Q: The target is an HTH tetR-type domain-containing protein, with this sequence: MVKQTFLNLPDEKKKRITAALLHEFSNHALIDAQVARIVKDANIARGAFYKYFDNLTDAYTYLYRIAIQEIHMNMHPSEKFDPAFFYDRVCEFISETQHSKYEAMMKLHMLRNEAALPSAMKTNSEQLLKMSPEMWSAMVLSHEVINSVFVDPENREKNLKRFKESLYLIDRGSKR

The starting minibinder is: GLTDEDISIVLFFGYIFGQKSEEALYEFIGMTKEEYDEMIEKSETAEELYERLSEFFKEQLKKQ

Backbone model:
Amino acid sequence: MVKQTFLNLPDEKKKRITAALLHEFSNHALIDAQVARIVKDANIARGAFYKYFDNLTDAYTYLYRIAIQEIHMNMHPSEKFDPAFFYDRVCEFISETQHSKYEAMMKLHMLRNEAALPSAMKTNSEQLLKMSPEMWSAMVLSHEVINSVFVDPENREKNLKRFKESLYLIDRGSKR
Amino acid sequence: GLTDEDISIVLFFGYIFGQKSEEALYEFIGMTKEEYDEMIEKSETAEELYERLSEFFKEQLKKQ
């Protein structure tokens, strides 16, 4: 977890350190990241890094939380399964990510880092079994299509079209 | 109160970000289980829950 010592820094210094984190994690997967490059880029002592973060994973998680907060999604949840809602939210997330300064970091997140984080071990199969088949399908397909757009951009349109068509097939199958 | 479907709609957004459970989601936001349970109790719709979680998340990252 990011430490209060970092959160209490003057805004200018916090921005400089955050920019150094973004530069490192836009160019290197978490497993390949180096404190030495971050502290040089931020113009801070190595010991100061550990006053702010326990380790690189904590620094990465802090940056990722900022990125998700800044990569807006307008949410107006439907009370029913709605393929257009899920499709539009996924397209919005992709577009906001691609128009943000976080695009390169988010691509590495999807390709390399997501599976390496502690949160990957926090699944709840009982909770997932309570989901309707259509909701579970929308969630899994949404995550998959987002990954595919960044991993396989040449087939972006085909992957998004299949995603949309799949949601509508699921909707038709769930009725009655 | 909130239905399982209401909660599922909110979890959809966490799932997009790789947070594949309620626990993963509320810990990512910086929320305790007790705080999360309170948000569930106070919310009547998926939109209300999402807005409470979003506001909490903004406050956690916000400077005073």
């Amino acid at each position: 977890m990011v430490k209060q010592t970092f959160l209490n820094l003057p805004d200018e210094k916090k921005k400089r350190i955050t920019a150094a984190l973004l530069h490192e994690f836009s160019n290197h997967a978490l497993i390949d990241a180096q404190v030495a490059r971050i502290v040089k880029d931020a113009n801070i002592a190595r010991g100061a890094f550990y006053k702010y973060f326990d380790n690189l994973t904590d620094a990465y998680t802090y940056l990722y939380r900022i990125a998700i907060q800044e990569i807006h999604m307008n949410m107006h949840p439907s009370e029913k399964f709605d393929p257009a809602f899920f499709y539009d939210r996924v397209c919005e997330f992709i577009s906001e990510t691609q128009h943000s300064k976080y695009e390169a970091m988010m691509k590495l997140h999807m390709l390399r880092n997501e599976a390496a984080l502690p949160s990957a071990m926090k699944t709840n199969s009982e909770q997932l079994l309570k989901m309707s088949p259509e909701m579970w399908s929308a969630m899994v397909l949404s995550h998959e299509v987002i990954n595919s757009v960044f991993v396989d951009p040449e087939n972006r349109e085909k992957n998004l079209k299949r995603f949309k068509e799949s949601l509508y097939l699921i909707d038709r199958g769930s009725k009655r | 109160g909130l239905t399982d479907e209401d909660i599922s709609i909110v979890l959809f957004f966490g799932y997009i970000f790789g947070q594949k459970s309620e626990e993963a989601l509320y810990e990512f936001i910086g929320m305790t289980k007790e705080e999360y349970d309170e948000m569930i109790e106070k919310s009547e719709t998926a939109e209300e829950l999402y807005e409470r979680l979003s506001e909490f998340f903004k406050e956690q990252l916000k400077k005073q």

A: Every structure and outcome described here is computed, and none is measured.

Q: What happens with Lys20 to Leu and Phe28 to Met in the binder? Lys20 only grazes the target, while Phe28, in helix 2, rests against target Tyr64, Arg65 and Ile68.

A: Predicted affinity falls sharply, and the mutant cannot be placed reliably on the target. Flexible methionine may cover that patch less well than a flat ring, but the lost lysine could also matter.

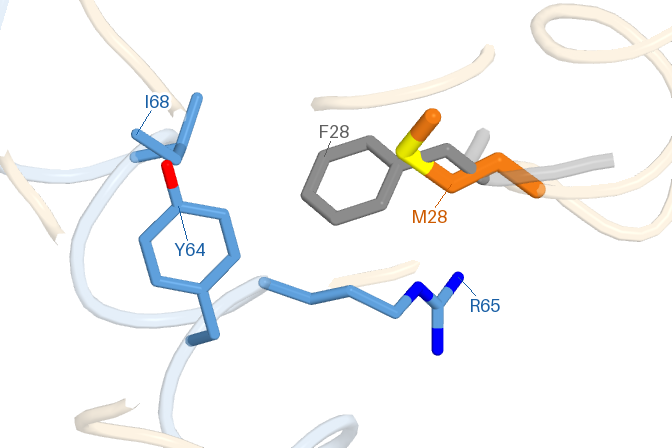
Phe28 to Met, overlaid on the parent's pose near Tyr64, Arg65 and Ile68, with the old side chain gray, the new one orange and target residues blue. These views use one predicted model apiece and draw its polar contacts as dashes; only those that persist from model to model count as bonds in the text.

Q: And Phe28 to Tyr, with Glu5 to Arg, Glu23 to Asp and Tyr50 to Phe? On the target, Glu5 hydrogen-bonds to the Phe81 backbone, Glu23 touches Lys122 and Tyr50 touches Met75.

A: Again there is a large fall in predicted affinity, with no dependable binding position. Tyr28 would bring a hydroxyl to a largely nonpolar contact, though any of these substitutions could be responsible.

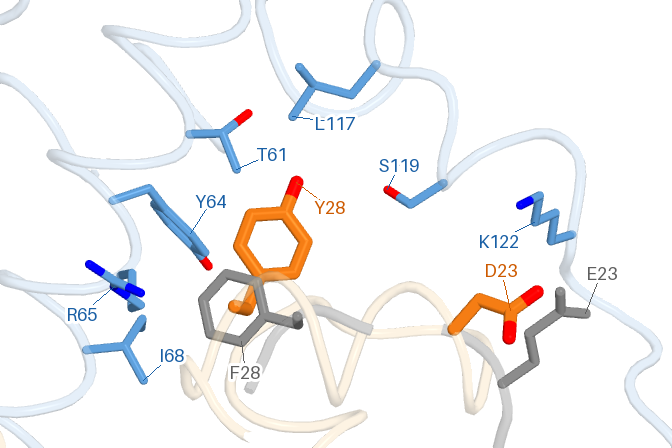
Phe28 to Tyr and Glu23 to Asp, with target Tyr64, Arg65, Ile68 and Lys122.

Q: What about Ile9 to Leu, Glu22 to His and Glu27 to Tyr? Ile9 meets target Pro77, Glu22 meets Gln127, and Glu27 forms a salt bridge with Lys122.

A: Predicted affinity falls steeply, and the arrangement of the complex becomes uncertain. Tyrosine cannot keep the salt bridge, which is one possible cause.

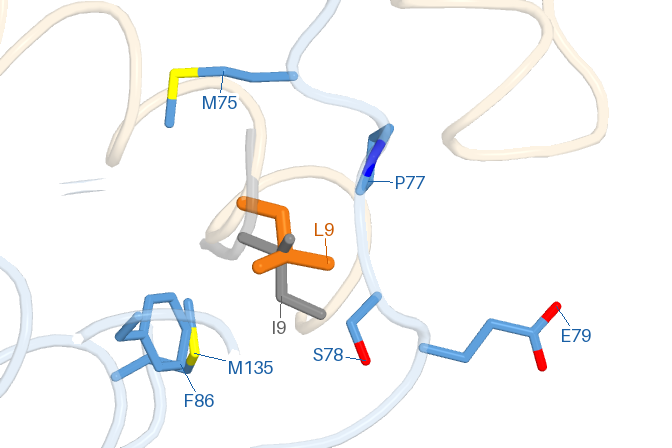
Ile9 to Leu, near target Met75, Pro77 and Phe86.

Q: Suppose Ile9, in helix 1, goes to Tyr instead, with Gln19 to Met. That loop glutamine just brushes target Ser119.

A: Predicted affinity rises, and this mutant becomes the parent. Tyr9 keeps Pro77, reaches target Met75, Phe85, Phe86 and Met135, and hydrogen-bonds to the Lys80 backbone. Met19 only skims target Ile68. The ring probably fills hydrophobic space that isoleucine left open, although the two substitutions are not separated.

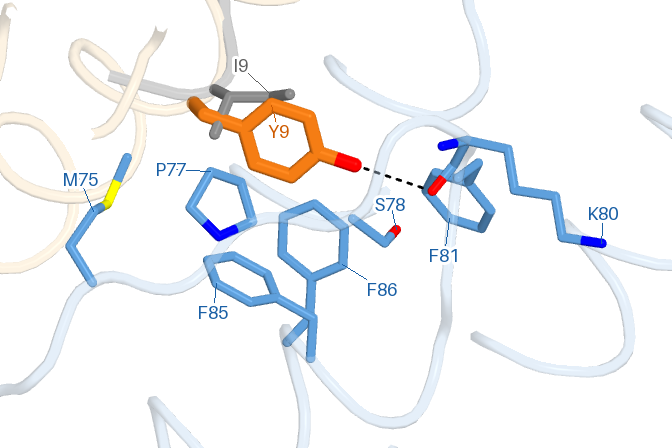
Ile9 to Tyr, among target Met75, Pro77, Lys80, Phe85 and Phe86.

Q: How do Phe17 to Ile and Glu44 to Lys fare? Phe17 ends helix 1 against target Ile68, Met73 and Phe93, its backbone hydrogen-bonded to Tyr64. Glu44 has no lasting contact.

A: They raise predicted affinity, and both are carried forward. Ile17 keeps the hydrogen bond and trades Met73 for side-chain contact with Tyr64, which binder Met19 now also touches. A compact, branched side chain may fit more comfortably here. Lys44 makes no steady contact, though its charge could contribute.

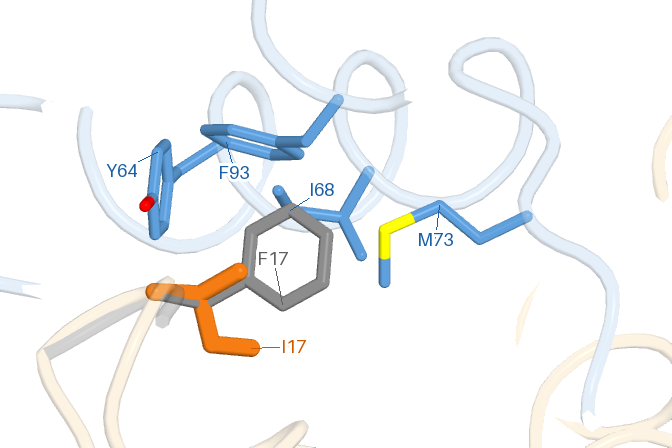
Phe17 to Ile, with target Tyr64, Ile68, Met73 and Phe93.

Q: Take Glu5 to Asp, Tyr15 to Leu, Ala24 to Tyr and Glu47 to Gln. Tyr15, in helix 1, lies across target Met139, Val140 and His143, and Glu47 engages Met75 and His76. Glu5 and Ala24 now touch little or nothing.

A: Predicted affinity falls a long way. Leu15 touches target Leu128 and Met139 but gives up Val140 and His143. Asp5 and Gln47 find new hydrogen bonds and Tyr24 meets target Ser119, yet binder Lys20 loses a salt bridge to target Glu114. Removing the broad ring at 15 is a plausible cause.

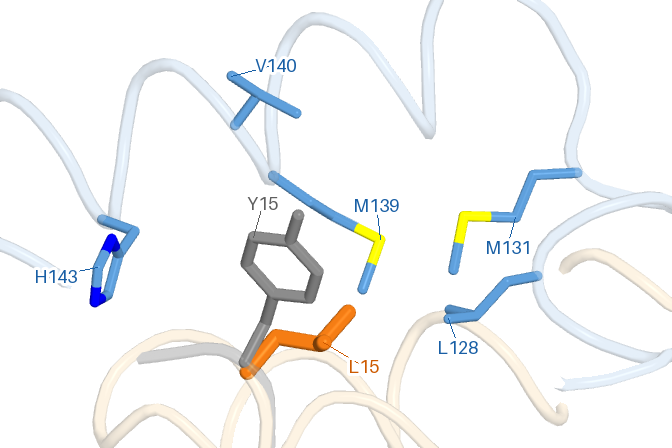
Tyr15 to Leu, near target Leu128, Met139, Val140 and His143.

Q: What of Tyr9 to Val, Ile16 to Leu and Ile17 to Glu? Tyr9 and Ile17 occupy the hydrophobic sites just described, and Ile16 sits against target Met73, Phe93 and Ile146.

A: No trustworthy complex emerges, and predicted affinity falls heavily. Valine cannot reach as far as tyrosine, and glutamate would put a charge among nonpolar side chains. Either could be costly, and the effect of Leu16 is unresolved.

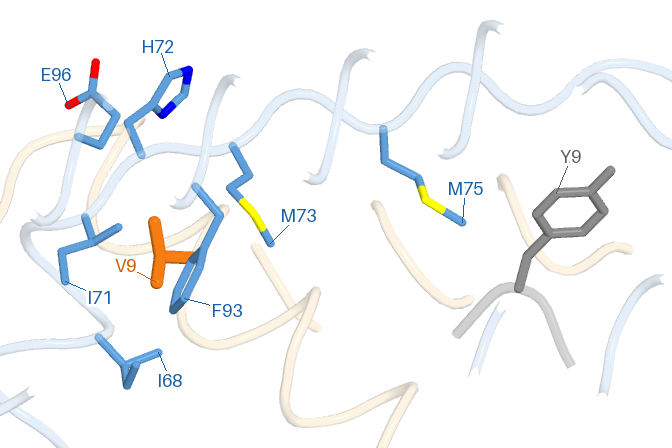
Tyr9 to Val, overlaid on the parent's pose, with target Ile68, Met73, Met75 and Phe93.

Q: And Tyr15 to Asp, Glu47 to Asn and Lys63 to Glu? The first two have the same contacts as before, and Lys63 has no steady partner.

A: The fall in predicted affinity is large, and the binder shifts. Asp15 retains only target Met139, Asn47 hardly reaches the target, and Glu63 stays free. A short, charged side chain seems a poor cover for this patch. Both mutants lacking Tyr15 lose Val140 and His143, but both also change Glu47.

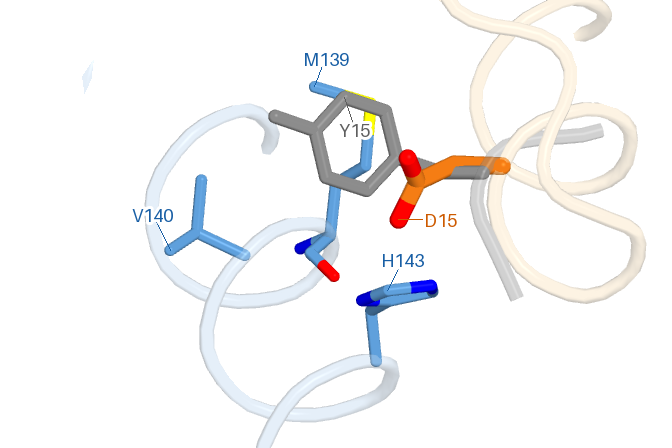
Tyr15 to Asp, beside target Met139, Val140 and His143.

Q: What follows from Ser21 to Asp, Lys58 to Tyr and Leu61 to Ile? Ser21, in a loop, contacts target Lys122 and Thr123. In helix 4, Lys58 grazes target Gln69, and Leu61 meets Tyr62, Arg65, Ile66 and Gln69.

A: Predicted affinity holds about level, so the parent stays. Asp21 hydrogen-bonds to the target's Asn124 backbone, Tyr58 remains marginal, and Ile61 keeps all but Tyr62. These positions appear to tolerate some variation.

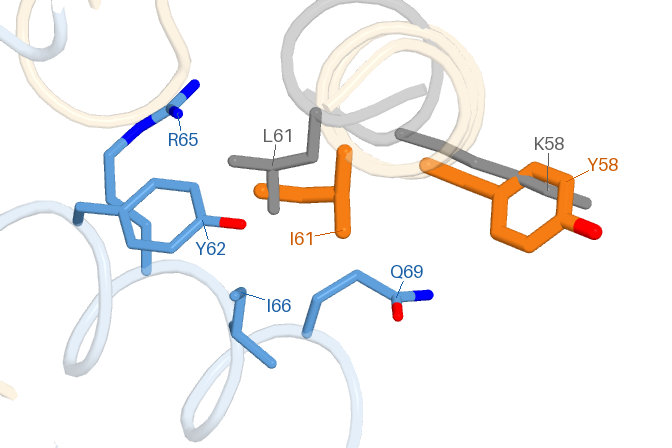
Leu61 to Ile and Lys58 to Tyr, with target Tyr62, Arg65, Ile66 and Gln69.

Q: How about Ile17 to Gly with Gly18 to Ala? Ile17 touches target Tyr64, Ile68 and Phe93, while Gly18 is in slight contact with Glu114 and Ser119.

A: Predicted affinity falls drastically, leaving the binder's placement unclear. Glycine removes the hydrophobic side chain at 17, and alanine may strain the turn out of helix 1.

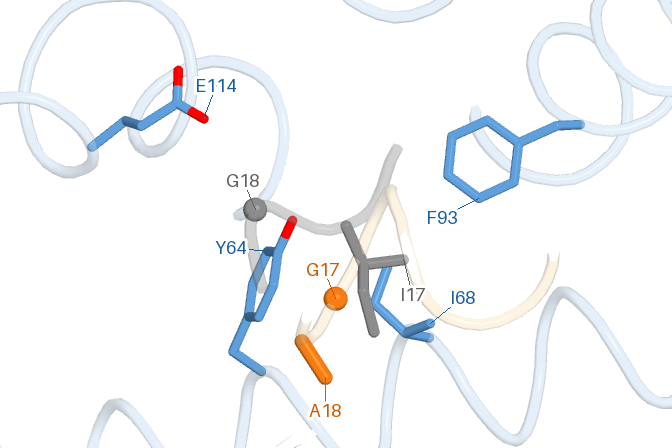
Ile17 to Gly and Gly18 to Ala, near target Tyr64, Ile68, Phe93 and Glu114.

Q: Consider Glu5 to Arg, Phe28 to Leu and Gln60 to Asn. Phe28 now covers target Thr61, Tyr64, Arg65 and Ile68. Gln60 brushes Arg65, and Glu5 is free.

A: Predicted affinity falls, though less severely. Leu28 loses Thr61 and Ile68, while Arg5 and Asn60 hydrogen-bond to the target's Glu79 backbone and Arg65, respectively. Methionine, tyrosine and leucine at 28 all accompany losses, suggesting that phenylalanine's plain ring fits best, although none appears alone.

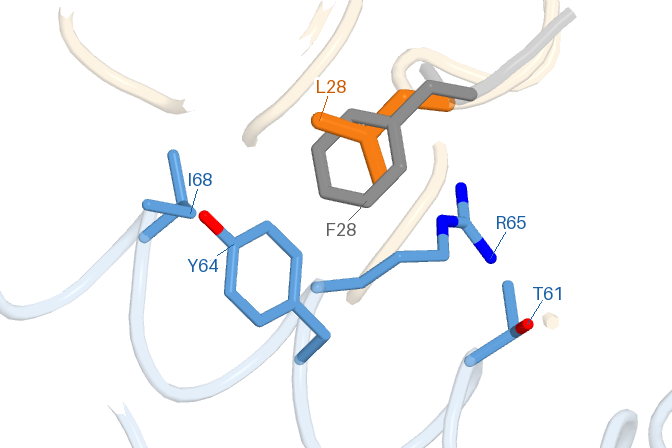
Phe28 to Leu, against target Thr61, Tyr64, Arg65 and Ile68.

Q: What do Ile17 to Val and Phe57 to Leu do? Ile17 is in its usual site, and Phe57, in helix 4, lies along target Arg65, Ile68 and Gln69.

A: They leave predicted affinity essentially unchanged, and neither is kept. Val17 holds Ile68, Phe93 and the backbone bond to Tyr64, and Leu57 holds Arg65 and Gln69. Smaller hydrophobic side chains apparently suffice.

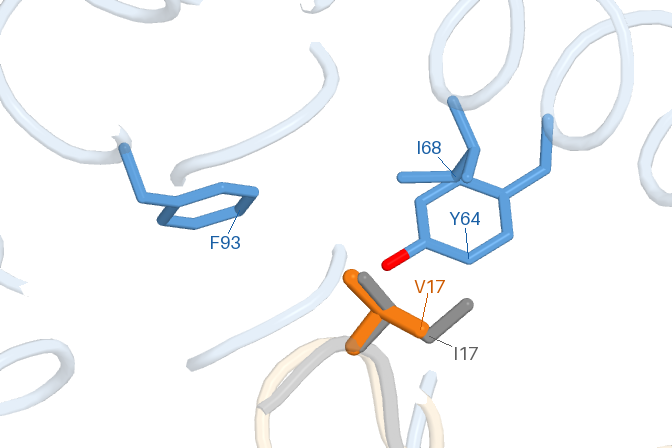
Ile17 to Val, with target Tyr64, Ile68 and Phe93.

Q: And Tyr9 to Phe with Ser21 to Tyr? Tyr9 contacts target Met75, Pro77, Phe85 and Met135, and Ser21 hydrogen-bonds to the Lys122 backbone.

A: This pair brings a steep fall in predicted affinity. Phe9 still sits among Pro77, Phe85 and Met135. Tyr21 bonds to the target's Ala120 backbone instead, and binder Lys20 loses its salt bridge to target Glu114. A bulky residue may disturb a loop that accepts serine or aspartate.

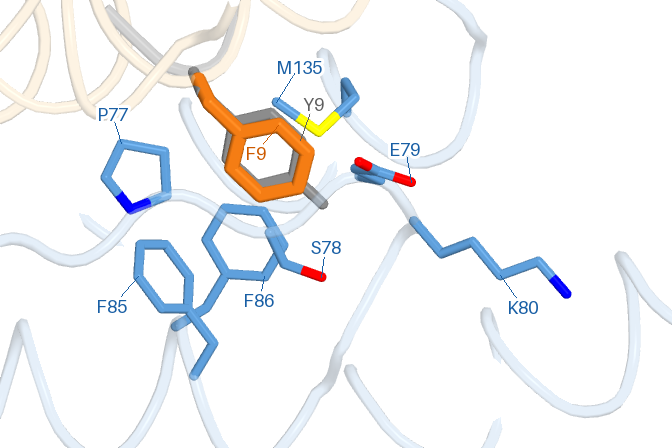
Tyr9 to Phe, among target Pro77, Lys80, Phe85, Phe86 and Met135.

Q: What if Tyr9 to Phe comes with Ile17 to Val and Ala46 to Val instead? Ala46, in helix 4, lightly touches target Met75 and Pro77.

A: Predicted affinity barely moves, and the parent remains. Phe9 keeps Pro77, Phe85 and Met135, Val17 keeps isoleucine's partners, and Val46 rests on Pro77. The hydroxyl at 9 thus looks dispensable, which points to Tyr21 as the likelier problem in the previous mutant.

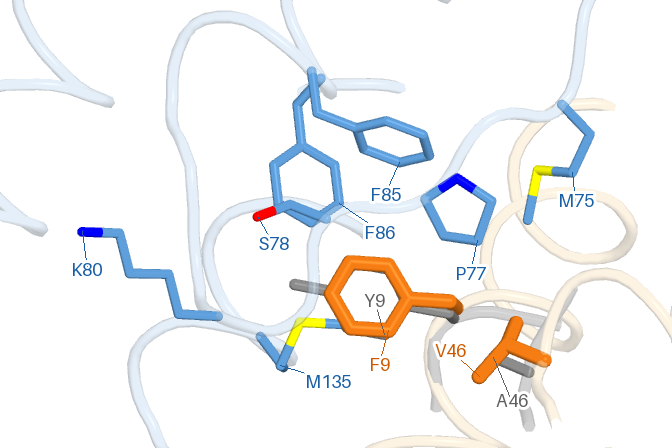
Tyr9 to Phe and Ala46 to Val, near target Met75, Pro77, Phe85 and Met135.

Q: How do Tyr9 to His and Tyr50 to Arg compare? Tyr50, in helix 4, touches target Met75 and hydrogen-bonds to the Met73 backbone.

A: There is no clear change in predicted affinity, and neither is adopted. His9 contacts target Phe85 and Met135 and bonds to the Lys80 backbone. Arg50 lies along Met75 and Pro77, bonding to the Met75 backbone. Each seems to preserve what matters: a ring at 9 and a long hydrogen-bond donor at 50.

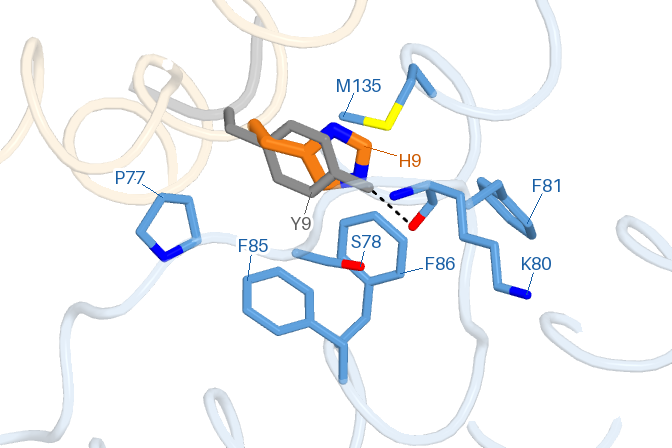
Tyr9 to His, with target Pro77, Lys80, Phe85 and Met135.

Q: What about Ile16 to Val, Ile17 to Met and Glu22 to Ser? Both isoleucines touch target Phe93, Ile16 also reaches Met73 and Ile146, and Glu22 meets Gln127.

A: Predicted affinity falls. Val16 loses Met73, and Met17's side chain touches only Ile68. Ser22 hydrogen-bonds to Gln127, but that may not offset the looser hydrophobic fit.

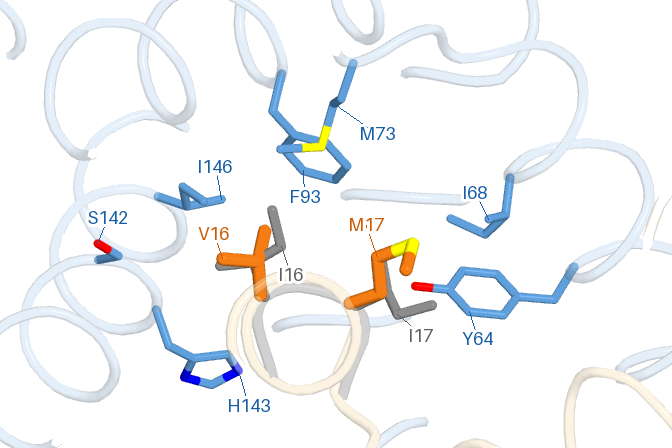
Ile17 to Met and Ile16 to Val, near target Tyr64, Ile68, Met73, Phe93 and Ile146.

Q: And Phe12 to Ile, Ile29 to Leu and Glu51 to Asp? Phe12, midway along helix 1, contacts target Phe85, Phe86, Arg89, Met139 and Ser142. Ile29 bonds to Arg65 through its backbone, and Glu51 has no regular partner.

A: Predicted affinity rises, making this the new parent. Ile12 keeps Phe86 and Met139 and exchanges the rest for target Met131 and Met135. Leu29 keeps the backbone bond, and Asp51 grazes target His76. Isoleucine may nest better among the methionines, though the gain belongs to the set.

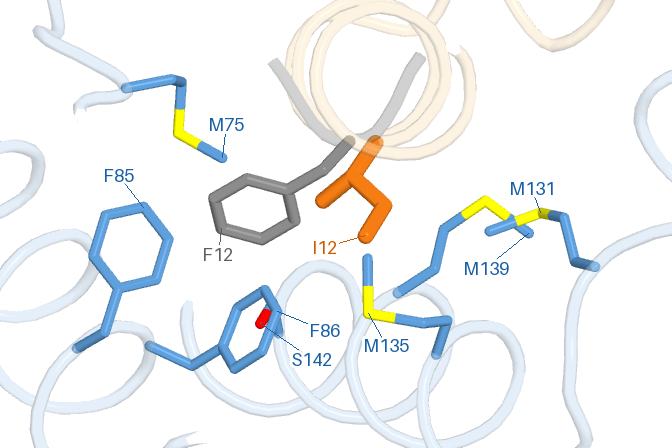
Phe12 to Ile, among target Phe85, Phe86, Met131, Met135 and Met139.

Q: What comes of Gly1 to Met, Glu23 to Lys, Gln60 to Asn and Leu61 to Val? Gly1 is free, Glu23 forms a salt bridge with target Lys122, Gln60 skims Arg65, and Leu61 touches Arg65 and Gln69.

A: Predicted affinity rises, and all four are kept. Asn60 hydrogen-bonds to Arg65, Val61 adds target Ile66, and binder Tyr9 gains hydrogen bonds to target Ser78. Met1 and Lys23 make no steady contact. A closer fit of helix 4 may outweigh the lost salt bridge, but Asn60 also appears in an earlier losing mutant, so it is no guarantee.

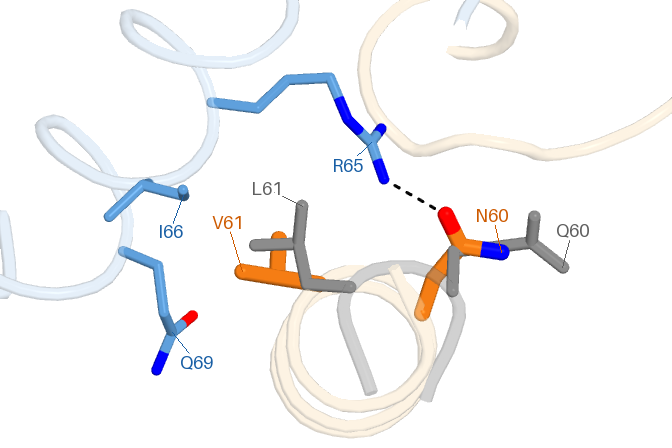
Leu61 to Val and Gln60 to Asn, beside target Arg65, Ile66 and Gln69.

Q: Which design is best overall?

A: That last mutant, with a confidently modelled interface and predicted affinity far above the start: MLTDEDISYVLIFGYIIGMKSEKALYEFLGMTKEEYDEMIEKSKTAEELYDRLSEFFKENVKKQ

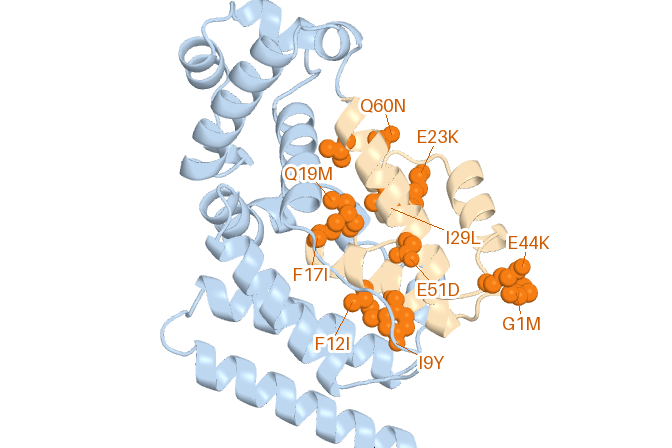
The final complex, with the target pale blue, the binder pale orange and side chains that differ from the start as orange spheres.

Q: What does this target want from a binder?

A: The predictions favor a largely hydrophobic helix 1. They prefer a ring at binder position 9 against target Pro77, Phe85 and Met135, isoleucine at 12 among the target's methionines, and tyrosine at 15 over Met139, Val140 and His143. Isoleucine suits 16, and isoleucine or valine suits 17, beside target Tyr64 and Ile68.

Elsewhere they favor Phe28 on the target's Tyr64, Arg65 and Ile68 patch, a long hydrogen-bond donor at 50 near Met75, and hydrophobic side chains at 57 and 61 along Arg65 and Gln69, with Asn60 bonding to Arg65.

They argue against replacing Tyr15 or Phe28, putting a charge or glycine at 17, or adding bulk at 21, and extra hydrogen bonds often fail to offset lost hydrophobic contact. Because the substitutions come in groups, each single-position preference remains an inference.